Biochemist: The target is a chalcone isomerase domain-containing protein from Betaproteobacteria, possibly just one domain of it, and the binder is a helical minibinder of 63 residues.

Target sequence: MRDAPMSANWKSVAASVALLVAQMGNAMALPAELNGLQLRGQGTLRWFGFKLYDSALYTPAAQPFQWARPFALEIRYARSIAGAKLVETSLEEMLRYGMPERSRAAWAEHMRRAFPDVKEGDVLLGAMDGAVVRFWLNGRLTHRIDDPLFGQLFFRIWLDPASRAPAVREQLLGGRG

Starting binder: SEEELKRNIQKMIDEVEYQLKNLDLSPDKRAGREEVLAAAKKEGLTDEEAFQILLRLYDVIYS

The predicted pose of the binder on its target:
């Protein structure tokens, strides 16, 4: 691997290492349940100047997003946020998208089980495949939800045309940018 | 930028002070606002401390 003279190959080696590092930094291994999903787009959310998280959307073969196909949304947090705050904020957003009142208590409980407290560097991955929604924290499954309406309203937070973070939405959907 | 973050925190401090002066707040809501203001005015806050304070300011403003 390092048989060539340093001056002749350092750019080749450096470029190869930089590419591998960039791919390894961007391509965390997805759980086996998400086989076939590939990176479609990435976005960063800032809130009043503070970076909250980096996000990534995964779709089948990196194709354009479709609600009817499986997908996953990855959030890598840059800040400590209490799980209860994640639940509260998600419920507020899902109300905007028509969460039924009779679903509120059950959906809050689902999210309490799915969303632990997070800190800088923690990765929360959510995926929807048909009627099933799954969440992982740092590669460990936290909760499974068999409720397609929950999944549709939850992921609208990022993916709906009326998202409160339209720049992030555009970046996630394919980075027309 | 660091200057933008400072302006955002100051704007929220100003809003909490405005609410304390102008809104008819319950005793608990008044106390919560006063507590977060005291925390927000401490010097030498780290970046993470400033973020947590901004989050607390935001929460009381809309509570």
């Amino acid at each position: 691997m390092r048989d060539a003279p340093m001056s002749a190959n350092w750019k080749s080696v450096a470029a190869s290492v930089a590419l591998l590092v960039a791919q390894m930094g961007n391509a965390m291994a997805l759980p086996a349940e998400l086989n076939g999903l590939q990176l479609r787009g990435q976005g960063t959310l800032r809130w009043f100047g503070f970076k909250l998280y980096d996000s990534a959307l995964y779709t089948p073969a990196a194709q354009p997003f479709q609600w009817a196909r499986p997908f996953a949304l990855e959030i890598r947090y840059a800040r400590s946020i209490a799980g209860a705050k994640l639940v509260e904020t998600s419920l507020e957003e899902m109300l905007r998208y028509g969460m039924p009142e009779r679903s509120r208590a059950a959906w809050a409980e689902h999210m309490r089980r799915a969303f632990p407290d997070v800190k800088e560097g923690d990765v929360l991955l959510g995926a929807m495949d048909g009627a099933v929604v799954r969440f992982w924290l740092n590669g460990r499954l936290t909760h499974r939800i068999d409720d397609p309406l929950f999944g549709q309203l939850f992921f609208r937070i990022w993916l709906d045309p009326a998202s409160r973070a339209p720049a992030v939405r555009e970046q996630l959907l394919g980075g027309r940018g | 930028s660091e200057e933008e973050l400072k302006r955002n925190i100051q704007k929220m401090i100003d809003e909490v002070e405005y609410q304390l002066k102008n809104l008819d707040l319950s005793p608990d809501k008044r106390a919560g606002r006063e507590e977060v203001l005291a925390a927000a005015k401490k010097e030498g806050l780290t970046d993470e401390e400033a973020f947590q304070i901004l989050l607390r300011l935001y929460d009381v403003i809309y509570s």

What is the site like?

Structural biologist: It has an aromatic patch, formed by the target's strand residues Trp47 and Phe50 and loop residue Phe48, along with Gly49 and Leu52. Nearby are Arg79, Ser80 and Ile81 in a loop and Lys85 in a helix. The binder approaches with helices 1 and 3. Every structure and outcome here is a computational prediction, and none comes from an assay.

Biochemist: The binder's Leu55, in helix 3, rests against the target's Trp47. What does L55M do?

Structural biologist: It is predicted to be harmless, with no clear gain. Methionine still touches Trp47, probably because it offers a similar nonpolar surface. The starting design remains the parent sequence.

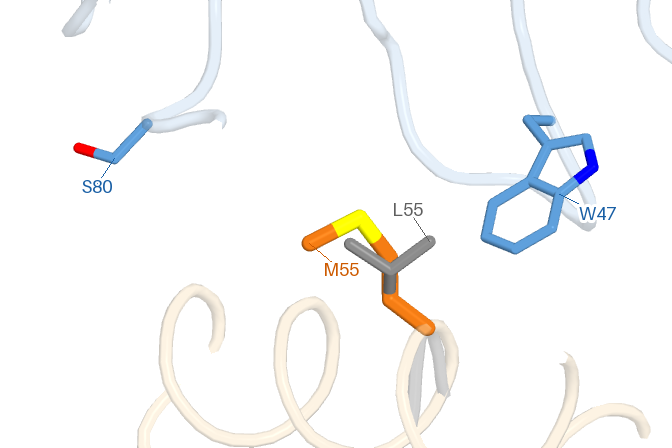
L55M with the target's Trp47 and Ser80, showing the old side chain in gray, the new one in orange and target residues in blue. In every panel, a dashed line is a polar contact in that particular model; the text goes by what most predictions agree on, which may be fewer bonds.

Biochemist: Next door, Leu54 contacts the target's Trp47, Phe48 and Phe50. How about L54P?

Structural biologist: That is predicted to destabilize the complex severely, and no reliable binding arrangement emerges. Proline lacks the backbone NH needed for helical hydrogen bonding, so it probably distorts helix 3 right at the aromatic patch.

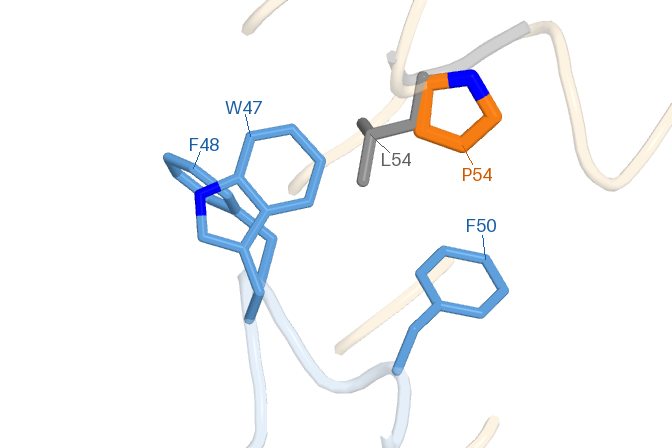
L54P with the target's Trp47, Phe48 and Phe50.

Biochemist: The binder's Glu48, also in helix 3, forms a salt bridge with the target's Arg79. What happens with E48R?

Structural biologist: The calculation neither favors nor disfavors it. The binder sits differently, and the arginine has no consistent partner on the target. The new arrangement may compensate for the lost salt bridge, but the substitution is not kept.

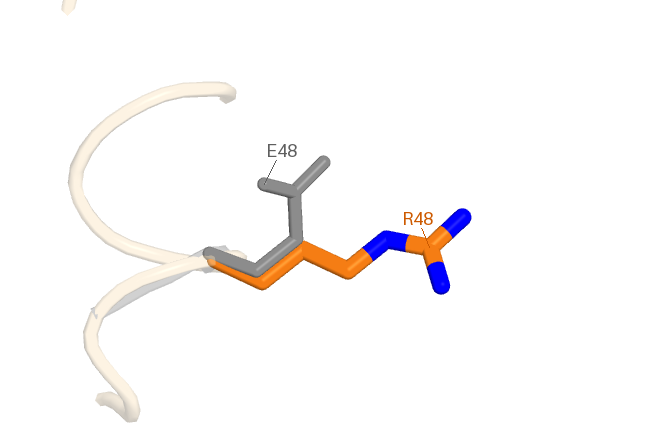
E48R, with no target residue near enough to be drawn.

Biochemist: Phe51 in helix 3 lies against the target's Trp47, Phe50, Leu52 and Arg79. And F51H?

Structural biologist: It is computed to be about neutral, so the parent sequence stands. The binder again adopts another position, where histidine only grazes the target's Phe48 and Phe50. Such light contact doesn't explain the tie, and it doesn't show that histidine can fill phenylalanine's role.

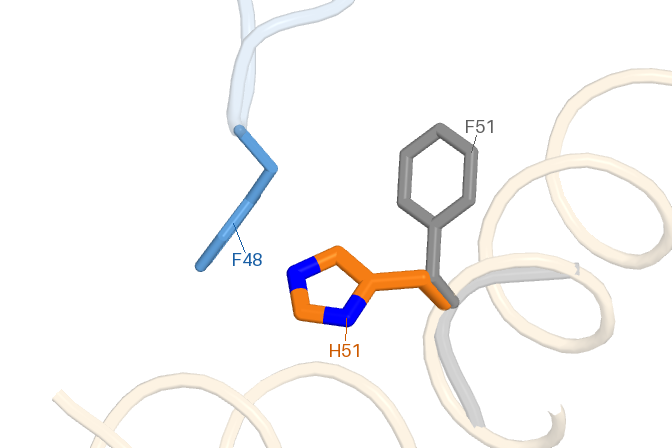
F51H with the target's Phe48.

Biochemist: The binder's Ala50, in helix 3, touches the target's Phe50. How does A50V fare?

Structural biologist: The calculation strongly disfavors it and cannot place the binder with confidence. Valine branches at its beta carbon, which suits helices poorly and may crowd the neighbors close to the backbone.

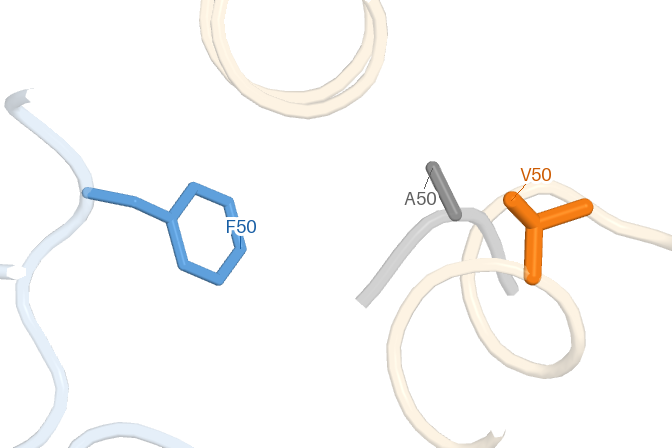
A50V with the target's Phe50.

Biochemist: Gln52 of the binder's helix 3 hydrogen-bonds to the backbone of the target's Ser80. What about Q52L?

Structural biologist: It is computed to be unfavorable, and the binder's placement becomes uncertain. Leucine's side chain cannot form hydrogen bonds, so the target's backbone would presumably lose its partner.

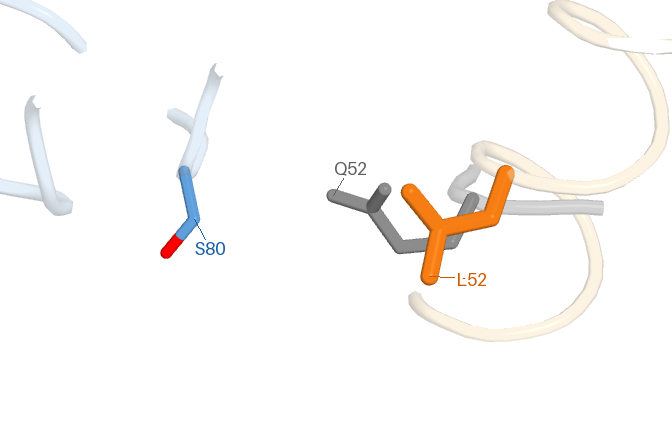
Q52L with the target's Ser80.

Biochemist: Back at Leu55, which lies on the target's Trp47, what is the prediction for L55R?

Structural biologist: This variant is predicted to be very harmful, with no dependable model of the complex. Since methionine is tolerated, the charge is a likely culprit: it would be costly to bury and could end up near the target's Lys85.

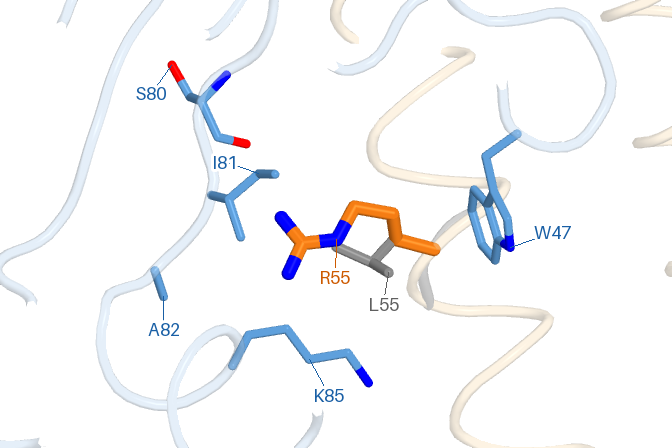
L55R with the target's Trp47, Ser80, Ile81, Ala82 and Lys85.

Biochemist: Q52E swaps the amide that bonds to the target's Ser80 backbone for a carboxylate. What follows?

Structural biologist: It is disfavored by the calculation, and the binding mode is left in doubt. Glutamate has nearly glutamine's shape but, when charged, cannot donate a hydrogen bond. Together with the leucine result, this suggests that the position needs a donor.

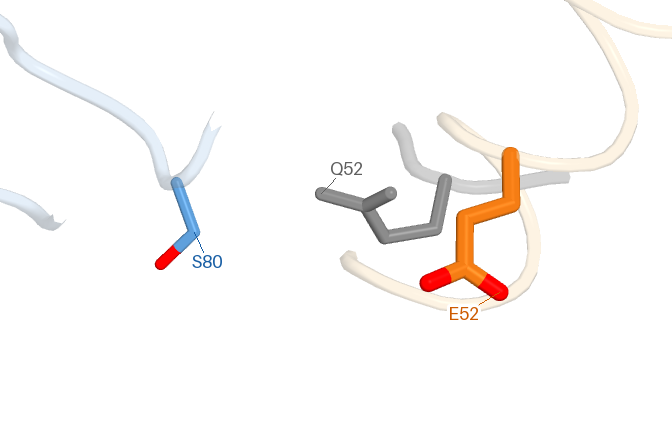
Q52E with the target's Ser80.

Biochemist: And F51D, replacing the ring that meets the target's Trp47, Phe50, Leu52 and Arg79?

Structural biologist: That is computed to be highly unfavorable, and no convincing complex forms in the model. Histidine at least retains a ring and is mostly uncharged. Aspartate brings a short, charged group to a largely nonpolar surface, which the nearby Arg79 apparently cannot make up for.

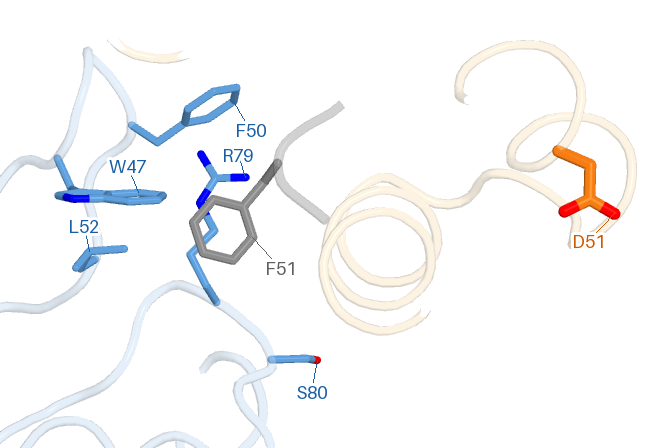
F51D with the target's Trp47, Phe50, Leu52, Arg79 and Ser80.

Biochemist: In helix 1, Asn8 leans on the target's Phe48 and hydrogen-bonds to its backbone. What does N8K do?

Structural biologist: It is predicted to destabilize the complex, leaving the binder without a well-defined position. Lysine is longer and charged, and probably cannot reproduce the short amide's fit against that loop.

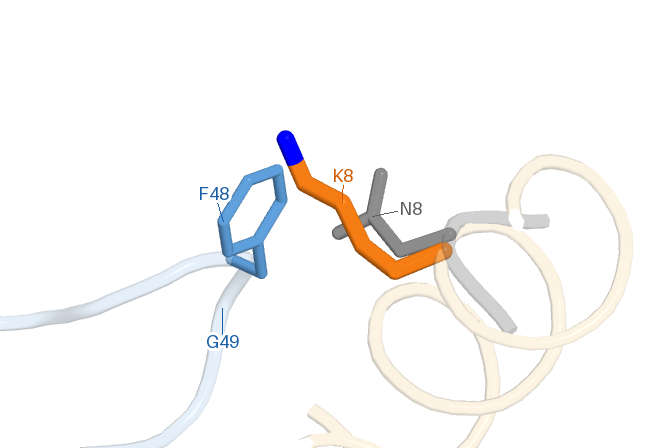
N8K with the target's Phe48 and Gly49.

Biochemist: Returning to the binder's Glu48 and its salt bridge with the target's Arg79, how does E48Q compare?

Structural biologist: It is predicted to be harmful, and the docking is no longer trustworthy. Losing the attraction to Arg79 may contribute. That cannot be the whole story, because arginine also gives up the bridge and breaks even in another arrangement.

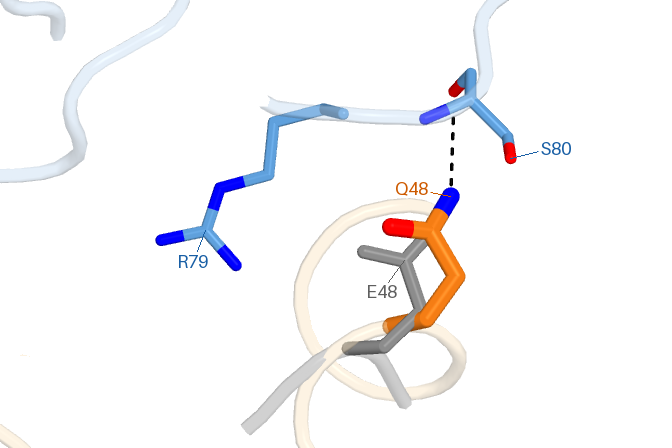
E48Q with the target's Arg79 and Ser80.

Biochemist: What if tryptophan replaces that same partner of Arg79, in E48W?

Structural biologist: The calculation disfavors it heavily and finds no credible placement. The bridge is gone, and a bulky ring may fit poorly beside this polar loop. Of the residues tried here, only glutamate supports the original arrangement.

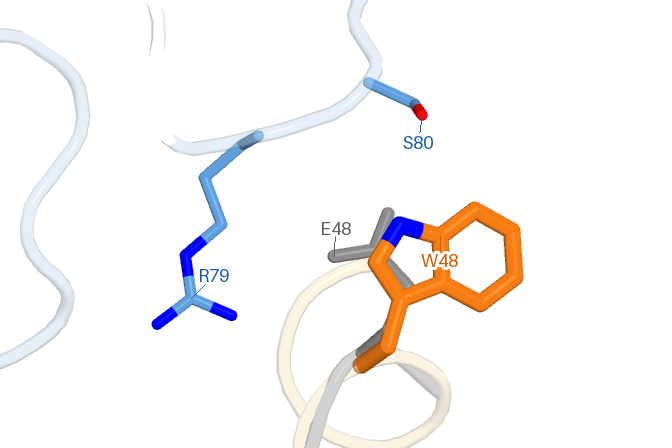
E48W with the target's Arg79 and Ser80.

Biochemist: Leu5, in helix 1, contacts the target's Gly49 and Phe50. What comes of L5I?

Structural biologist: It is predicted to stabilize the complex greatly, and this variant becomes the parent sequence. Isoleucine keeps both partners, and the binder's Glu4 now also touches Gly49. The two side chains have the same atoms, so the gain probably comes from shape, with isoleucine letting helix 1 settle more snugly against the loop.

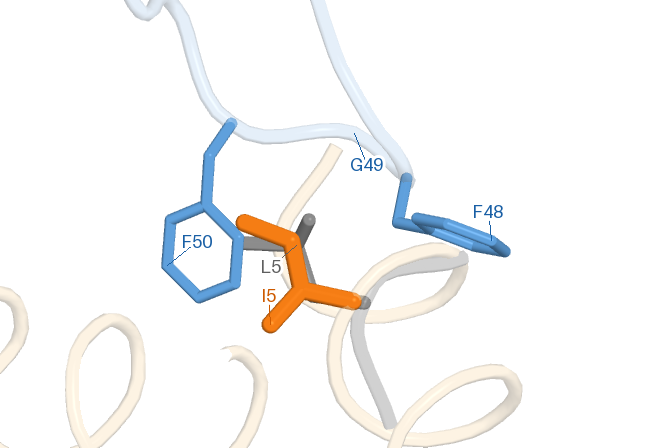
L5I with the target's Phe48, Gly49 and Phe50.

Biochemist: With Ile5 in place, the binder's Ala50 still meets the target's Phe50. What about A50W?

Structural biologist: It is predicted to be harmless but no improvement, and is not carried forward. Tryptophan maintains the contact with Phe50. Size alone therefore seems unlikely to explain the valine result. Beta branching fits better, although the two substitutions sit in different parent sequences.

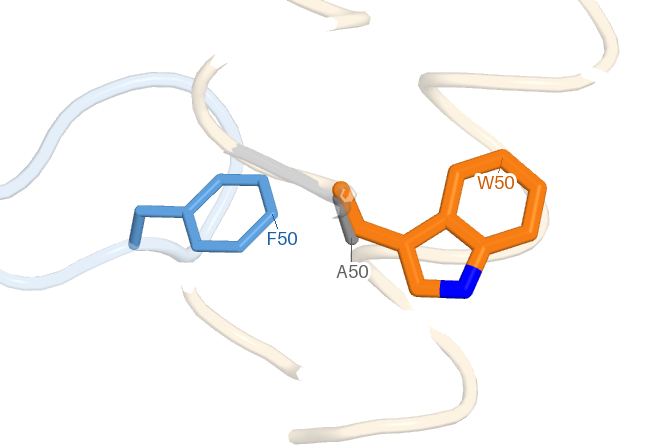
A50W with the target's Phe50.

Biochemist: L54A shortens the leucine that contacts the target's Trp47, Phe48 and Phe50. How does it fare?

Structural biologist: It is computed to be favorable, and joins L5I in the parent sequence. Alanine still touches Trp47 and Phe50, though no longer Phe48. A smaller side chain may let the helix lie more comfortably against the rings, and alanine, unlike proline, supports a helical backbone.

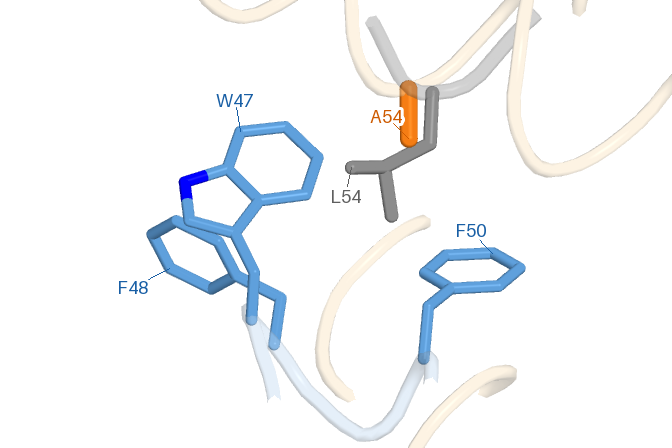
L54A with the target's Trp47, Phe48 and Phe50.

Biochemist: The binder's Pro27, in helix 2, has no lasting contact with the target. What does P27A do?

Structural biologist: It is predicted to be very harmful, so it is dropped. Alanine doesn't engage the target either, but the binder shifts: Glu4 loses the target's Gly49, and Ile5 loses both Gly49 and Phe50. Proline's rigidity near the start of helix 2 may help hold helix 1 in position, though that link is only an inference.

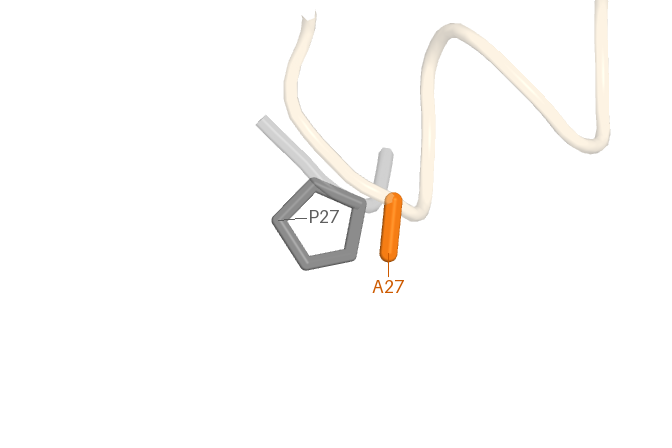
P27A, with no target residue near enough to be drawn.

Biochemist: Which design is best overall?

Structural biologist: The L5I/L54A variant, which is strongly favored over the starting design by the calculation and has a confidently predicted interface. In it, the binder's Ile9 also touches the target's Phe50, and Phe51 also reaches the target's Ile81.

Final binder: SEEEIKRNIQKMIDEVEYQLKNLDLSPDKRAGREEVLAAAKKEGLTDEEAFQIALRLYDVIYS

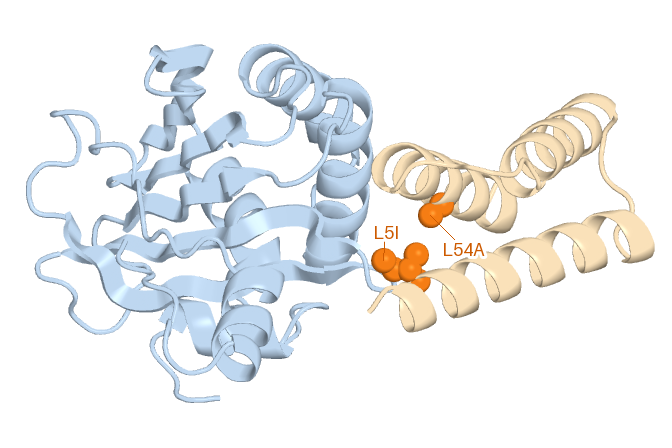
The whole final complex, with the target in pale blue, the binder in pale orange and the side chains changed by L5I/L54A as orange spheres.

Biochemist: So what does this target want from a binder?

Structural biologist: The predictions favor well-fitted nonpolar side chains over the target's Trp47, Phe48 and Phe50, where bigger is not necessarily better. On the binder, that means isoleucine at 5, alanine at 54, leucine or methionine at 55, and phenylalanine at 51 to retain this arrangement. Alanine suffices at 50, though tryptophan is tolerated. The binder's Ile9, Met12 and Tyr58 also cover the patch, but no variant tests them.

Around the patch, the predictions favor amides at Asn8 and Gln52, which bond to the backbone of the target's Phe48 and Ser80 respectively. They also favor keeping Glu48 opposite the target's Arg79. The binder's Asp47 and Asp59 add salt bridges to Arg79 and Lys85, both untested.

They argue against aspartate at 51, arginine at 55, lysine at 8, valine at 50, proline at 54, leucine or glutamate at 52, and glutamine or tryptophan at 48. Finally, they favor leaving the binder's Pro27 in place, even though it lies outside the interface.